The target was an Smr domain-containing protein from a Chitinophagaceae bacterium.

Target sequence: MMLYKAEEARDKMEAPLHVVDLHIEKLCYNYRGLSNAEIILLQLDTFEKYFHLAWVHHLGTLTVIHGVGKGTLKSEIHRWLKDRPEVRSFENRYHPLYGNGATVIQFAL

Starting binder sequence: GKSEEEIFEEKYAPIVEEAEKKRKKIKKILKKGNSFKNRLKLRKLKKEFDKFIQEAMKEYPERVVLSLYKLYLNLN

Predicted structure:
């Protein structure tokens, strides 16, 4: 079992993103065969992945593009964020391209 | 005697081994295919793993926590 030094562990991880776009066409080429439930699970899994990457890499903030639609994805993300000790605050924010379809997360660390 | 690195690794080997068991459970489900039922099970197991790491963050050094998140994120 290998324990990495902190710097080495970060170097071996996938690179983080400051902005993650969760629109399904950005996540899956052949998304037409997916149900709505399958789409939201993929979006939530992707969100959680980049949340953890942003936190472990000490980015300070993460912007998540979830869209405006029915608000289901936004609501799930906000519910998930409320229980996280890593999160100082988050807010739905106007984005020049996506309107109110973005959430900005400020990490506590 | 043993190096500081060897002592550190031995002290924290048990929590890393527990994390490896959680990762192996996830890998077994990944091999079964992409059914919706399997994806729900994967999500449940990932949530349990995430909670395990959150608890470790309260007591364990950052280096250990990052090793656990590496296993969680499948980044090796």

All structures and outcomes described here came from computed predictions, and no affinity was measured.

The first mutant, V65I, had a predicted affinity above that of the starting design. V65, in the binder's third helix, had made no steady contact with the target, whereas isoleucine packed against target W55. The extra methyl group probably let a similarly branched, nonpolar side chain reach the tryptophan. This mutant became the working design.

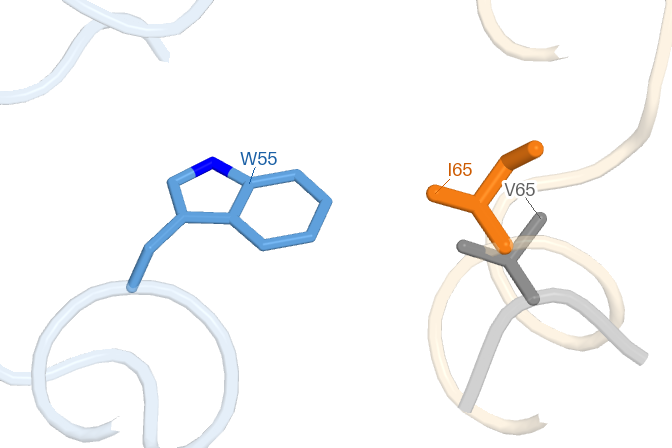
V65I beside target W55, with the old side chain in gray, the new one in orange and the target in blue. Only one of the repeated predictions is pictured each time, with dashes for its possible hydrogen bonds; the discussion ignores those that don't recur across predictions.

F36A weakened predicted binding. In the binder's second helix, F36 had rested against target A37, E38 and L41, and alanine held none of these contacts. Binder L40 and R43 also lost their packing on target L41 and L44, respectively. A lone methyl group was apparently too small to cover this patch, and F36 was retained.

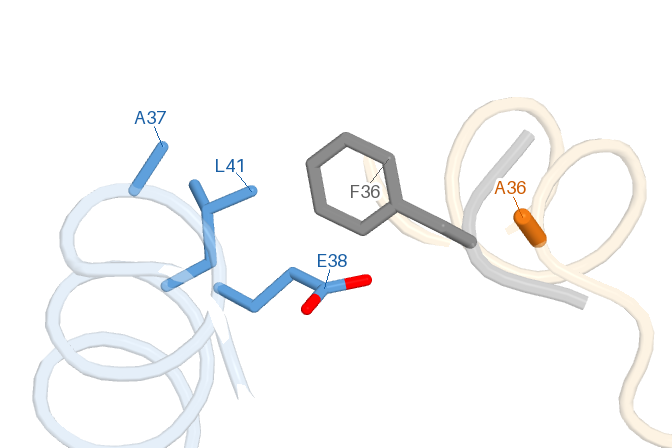
F36A with target A37, E38 and L41.

For the D50E mutant, the modelled interface bound worse than that of the working design. D50, in the second helix, had formed a salt bridge with target R84. Glutamate kept the bridge and added packing and a hydrogen bond with target H52, but its longer side chain brought negative charge close to target E48 and E86. That repulsion may have outweighed the gains, along with the loss of packing by binder Q54 on target R84 and binder M57 on target W55.

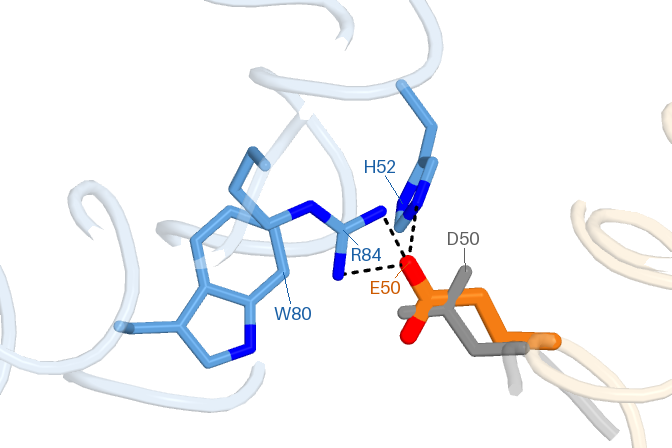
D50E with target H52, W80 and R84.

Adding F36L/I65A to the binder was expected to make binding much weaker. Leucine at position 36 only grazed target A37 and L41, where phenylalanine had packed on both and on E38. Alanine at position 65 lost the contact with target W55. Two separate nonpolar contacts thus thinned at once, and the cost could not be divided between the replacements.

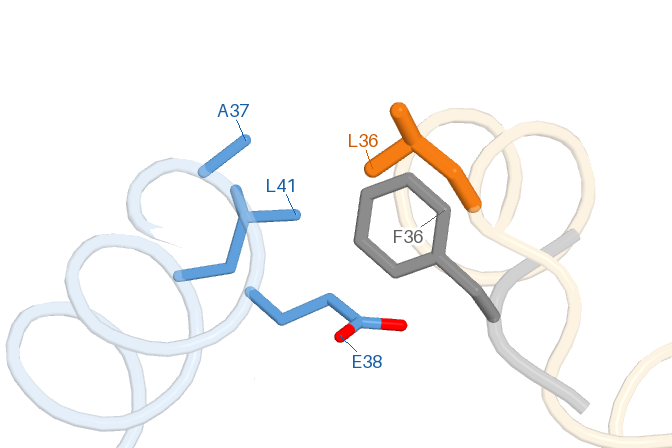
The F36L replacement with target A37, E38 and L41.

Relative to the working design, D50N seemed to strongly disfavor complex formation in the model. Asparagine, about the size of aspartate but neutral, hydrogen-bonded to target H52 and R84 in place of the salt bridge with R84. Binder Q54 also slipped off target R84, and binder Y69 off target W55. Taken with D50E, this suggested that the site needed a negative charge and was best served by a short side chain.

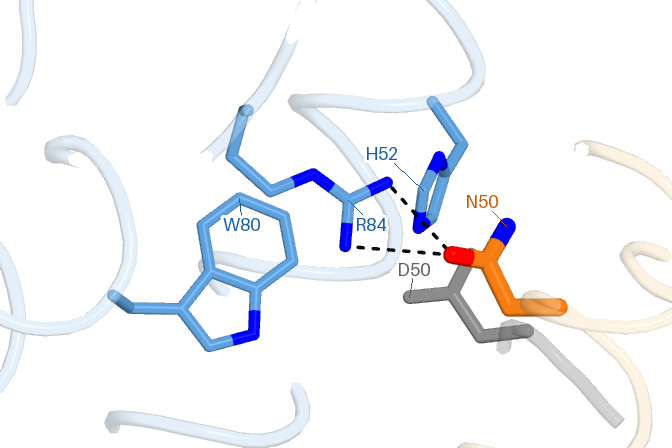
D50N with target H52, W80 and R84.

The predicted affinity of the D50E/L66D mutant fell below that of the working design. E50 again bridged to target R84 while lying near the like charge of target E86. In the third helix, L66 had packed on target A6 and V56, and aspartate traded those contacts for a salt bridge with target R10. Since D50E had been unfavorable alone, the effect of L66D was unclear, although its new charge pair did not rescue the mutant.

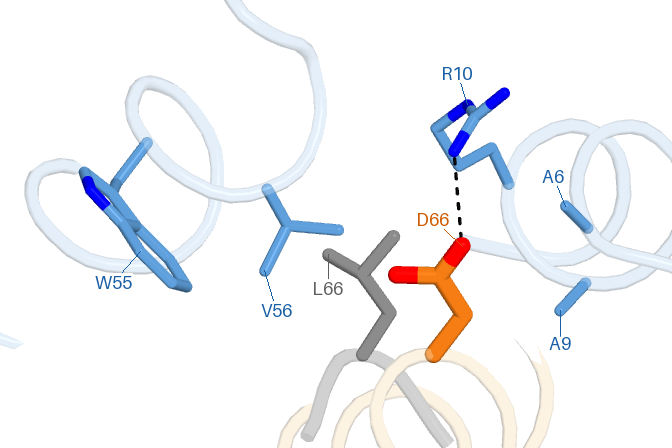
The L66D replacement with target A6, A9, R10, W55 and V56.

L40Y/R43L sharply weakened computed binding. Both positions lay in the second helix. R43 had packed on target L41 and L44 and formed salt bridges with target D45 and E48, while leucine kept only the L41 contact. Tyrosine at position 40 lost the packing that leucine had made on target L41. Binder K46 picked up a salt bridge with target D45, evidently too little to compensate.

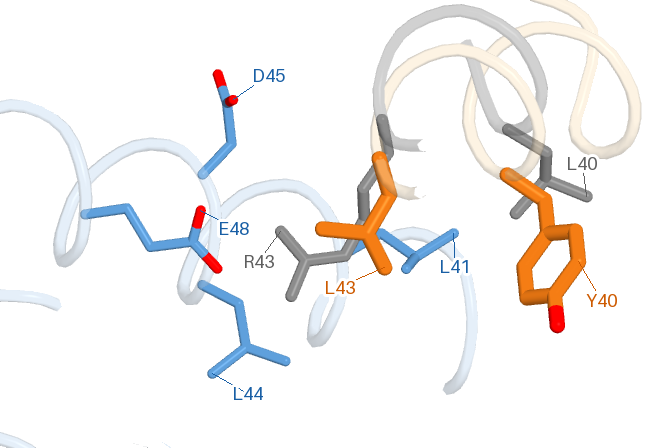
L40Y/R43L with target L41, L44, D45 and E48.

With R43L alone, the interface was also predicted to bind far worse. L43 only brushed target L41, binder L40 lost its hold on that residue, and binder K46 again paired with target D45. This replacement was therefore enough for a large loss without L40Y. Arginine probably suited the site because its long stem could lie on the target's leucines while its charged tip reached the acidic residues beside them. R43 stayed.

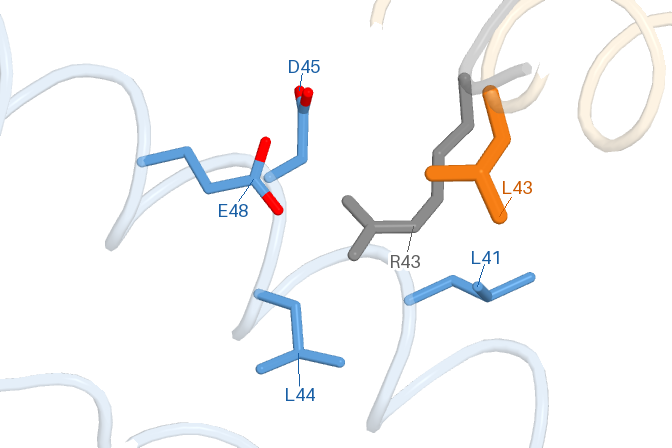
R43L with target L41, L44, D45 and E48.

Introducing S67N was predicted to make binding tighter. S67, in the third helix, had packed on target L3 and hydrogen-bonded to the backbone of target Y4. Asparagine preserved both interactions and also packed on Y4. Elsewhere, binder L66 gained contact with target R10, and binder N74 formed a hydrogen bond to the backbone of target K12. The larger polar side chain appeared to fit more closely against the target's N-terminal loop, and S67N joined V65I in the working design.

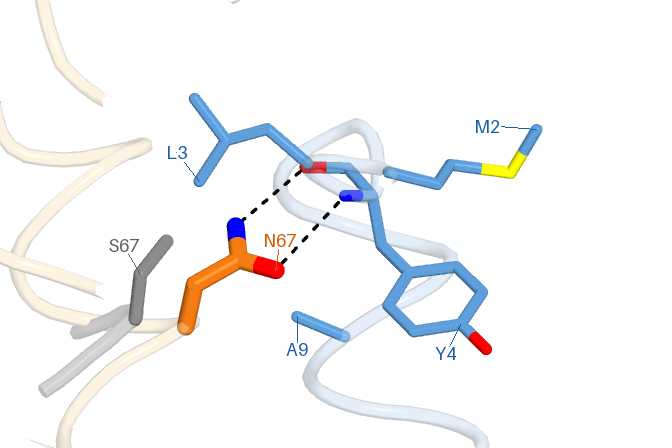
S67N with target M2, L3, Y4 and A9.

Compared with that working design, R63K/K70S appeared to disfavor the modelled complex. R63, in the third helix, had hydrogen-bonded to the backbone of target L3 and Y4 and packed on L3 and K5, despite the like charge of K5. Lysine kept the positive charge but made only glancing contact with target Y4 and A6. Farther along the helix, K70 had packed on target Y4, K12 and M13, and serine reached only M13. Either replacement could have caused the decline.

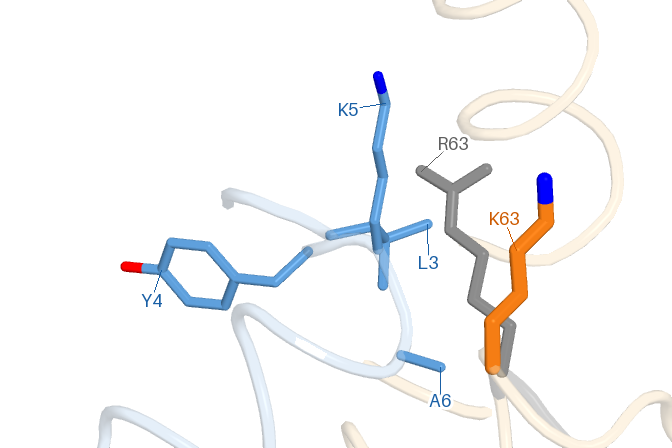
The R63K replacement with target L3, Y4, K5 and A6.

The R39M/M57K mutant's affinity probably rose above that of the working design, going by the prediction. At position 39 in the second helix, methionine exchanged arginine's hydrogen bond to the backbone of target E38 for packing on target E38 and L41. Later in that helix, K57 kept methionine's packing on target W55 and added a salt bridge with target E86. Target D45 switched partners from binder R43 to K46, and binder E62 lost a hydrogen bond to target H58. Both new side chains plausibly matched their surroundings, but neither was tested alone. Both were carried forward.

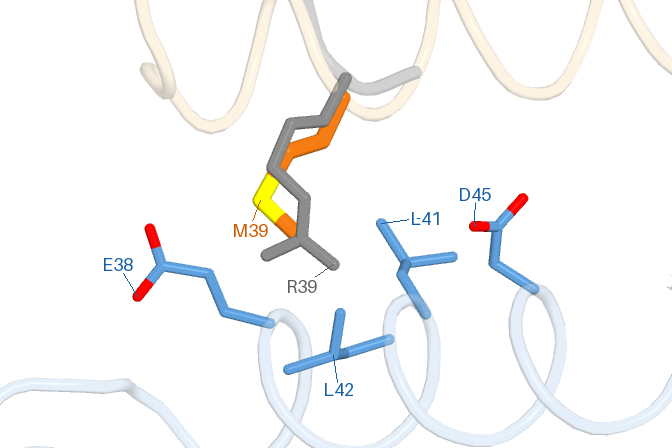
The R39M replacement with target E38, L41, L42 and D45.

A13F/K70H had no appreciable effect on predicted binding. Position 13, in the binder's first helix, made only marginal contact with target M1 as either alanine or phenylalanine. H70 packed on target Y4, K12 and M13 just as lysine had, although binder N74 lost its hydrogen bond to the K12 backbone. This suggested that position 70 relied more on filling the space than on a full positive charge. Neither replacement was kept.

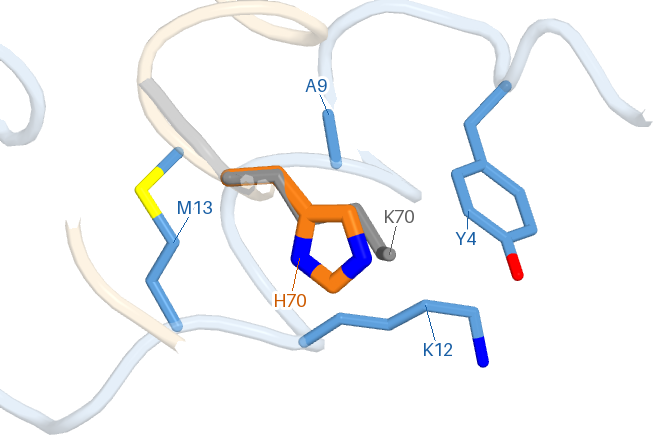
The K70H replacement with target Y4, A9, K12 and M13.

For the R63Y/N67Y mutant, the computed interface bound worse. R63 and N67 had together supplied hydrogen bonds to the backbone of target L3 and Y4 and packed along that loop. Y63 merely skimmed target M2, and Y67 found no steady partner. In the first helix, binder E9 and V16 also lost contact with target L3 and M1, respectively. The two rings probably could not reproduce the close polar fit against the loop, though their separate effects remained unknown.

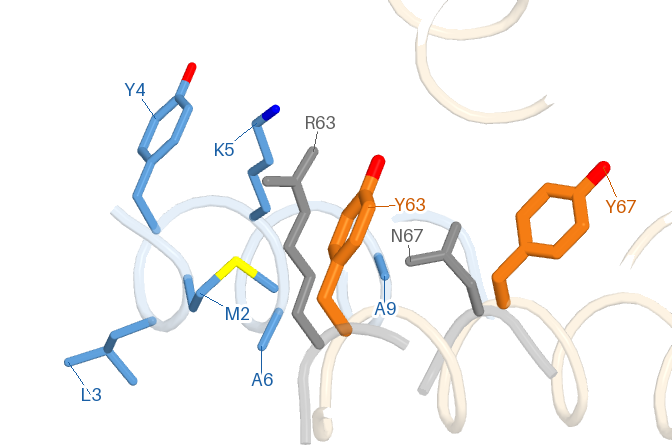
R63Y/N67Y with target M2, L3, Y4, K5, A6 and A9.

Putting F36I into the binder was expected to leave binding about the same. Isoleucine still packed on target A37 and E38 but gave up phenylalanine's contact with target L41. Set beside F36A, this implied that the position needed nonpolar bulk but not necessarily an aromatic ring. The working design kept F36.

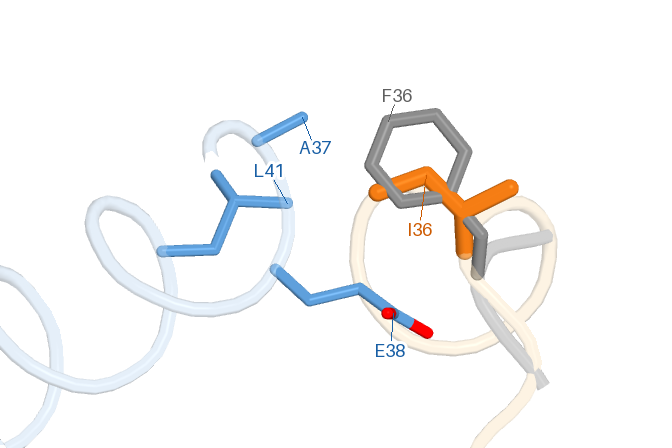
F36I with target A37, E38 and L41.

Relative to the working design, L73Y seemed to work against complex formation in the prediction. L73, near the end of the third helix, had packed on target H52 and L53. Tyrosine kept H52 and added packing on target K49 and a hydrogen bond to the backbone of target E48, but lost L53. The nonpolar fit between the two leucines may have been worth more than these additions, so L73 stayed.

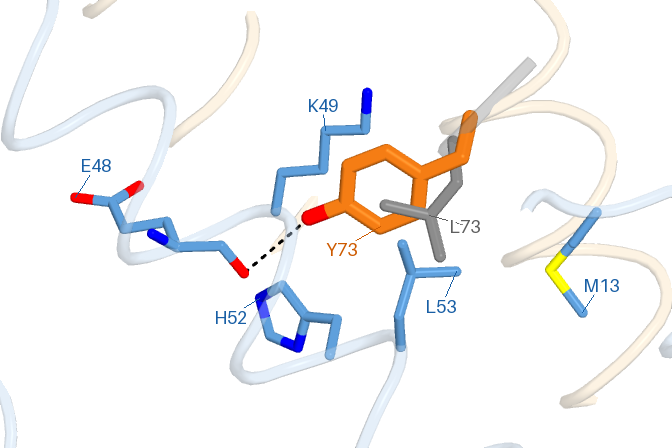
L73Y with target M13, E48, K49, H52 and L53.

The L66W mutant's predicted affinity sank far below that of the working design. Leucine had sat against target A6, R10 and V56. Tryptophan kept A6 and V56 and reached target W55 and H58, but it lost R10, and the salt bridge between binder E62 and target R10 disappeared too. The large ring probably crowded a site sized for leucine, despite touching additional residues.

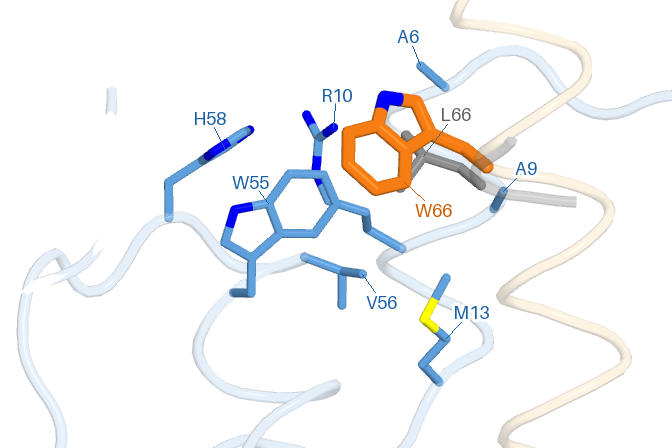
L66W with target A6, A9, R10, M13, W55, V56 and H58.

N67V weakened binding in the model. Valine, whose side chain cannot form hydrogen bonds, retained neither asparagine's bond to the backbone of target Y4 nor its packing on target L3 and Y4. Nearby, binder K70 lost contact with target Y4 and K12. Serine and asparagine had both made the backbone bond, while valine and tyrosine had not, which pointed to a need for a compact polar residue here.

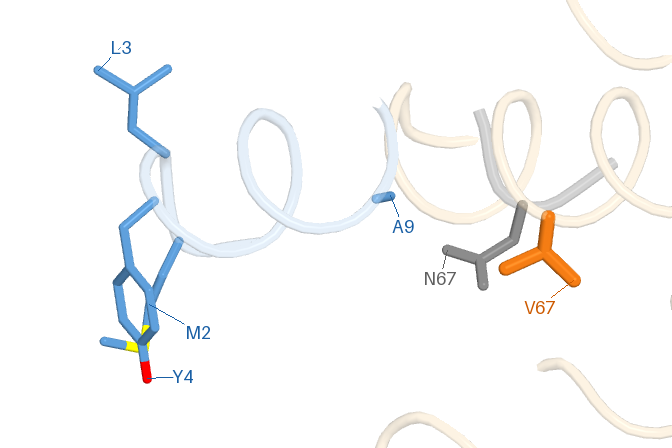
N67V with target M2, L3, Y4 and A9.

For the E9K mutant, the predicted interface bound much as before. Position 9, in the binder's first helix, packed on target L3 with either side chain, and the only contact lost was between binder Y69 and target M13. Reversing the charge probably mattered little because both residues could offer an aliphatic stem to the leucine. E9 was retained.

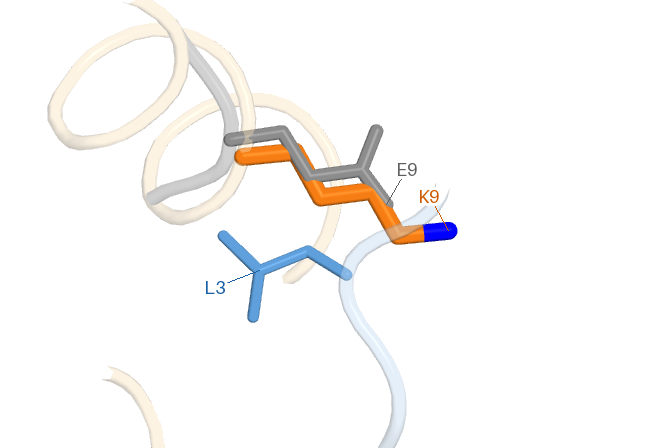
E9K with target L3.

Adding K57R to the binder was expected to make binding weaker. Arginine kept lysine's packing on target W55 and its salt bridge with target E86, and added packing on target P85 and E86, so the local contacts did not explain the result. The losses lay elsewhere: binder L66, Y69 and N74 let go of target R10, M13 and the K12 backbone, respectively. The larger side chain may have shifted how the binder sat, and K57 was kept.

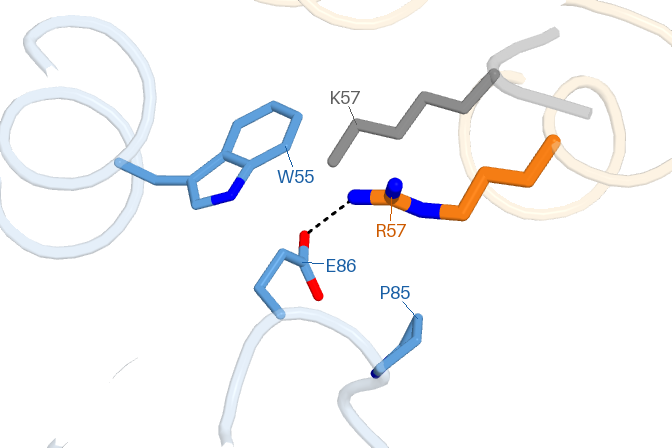
K57R with target W55, P85 and E86.

The best design overall was therefore V65I/S67N/R39M/M57K. It was predicted to bind far better than the starting design, and its interface was modelled with confidence.

Final binder sequence: GKSEEEIFEEKYAPIVEEAEKKRKKIKKILKKGNSFKNMLKLRKLKKEFDKFIQEAKKEYPERVILNLYKLYLNLN

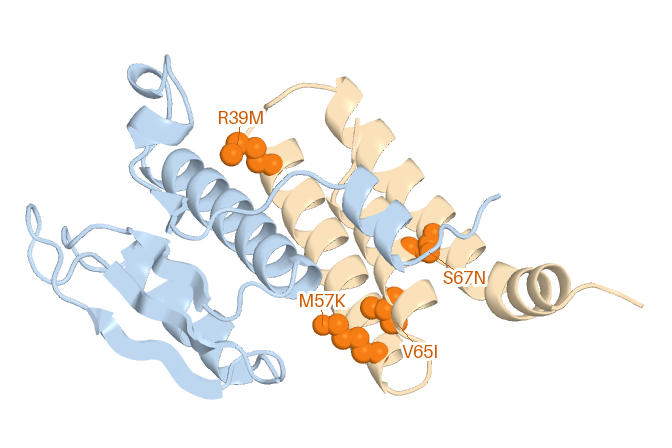
The final complex, with the target in pale blue, the binder in pale orange and the side chains that differ from the start as orange spheres.

The predictions favored a binder that gripped the target's N-terminal loop with its third helix, using arginine at position 63 and asparagine at 67 to hydrogen-bond to the backbone, and a side chain such as lysine or histidine at 70 to pack alongside. On the same helix, they favored leucine at 66 against target A6, R10 and V56, and leucine at 73 against target H52 and L53. Isoleucine was preferred to valine at 65, although its contact with target W55 was not evident in the final model.

Along the second helix, the predictions favored phenylalanine or isoleucine at 36 against target A37 and E38, arginine at 43 to reach target L44 and E48, and aspartate at 50 to pair with target R84. Methionine at 39 and lysine at 57 were favored as a pair, packing on target L41 and bridging to target E86, respectively. Binder position 9 tolerated either charge.

The replacements predicted to cost the most on their own were those that removed the charge at 43 or 50 or put tryptophan at 66. The models also argued against alanine at 36, valine at 67, and larger side chains at 50, 57 and 73, where added contacts came with like charges nearby or with lost packing.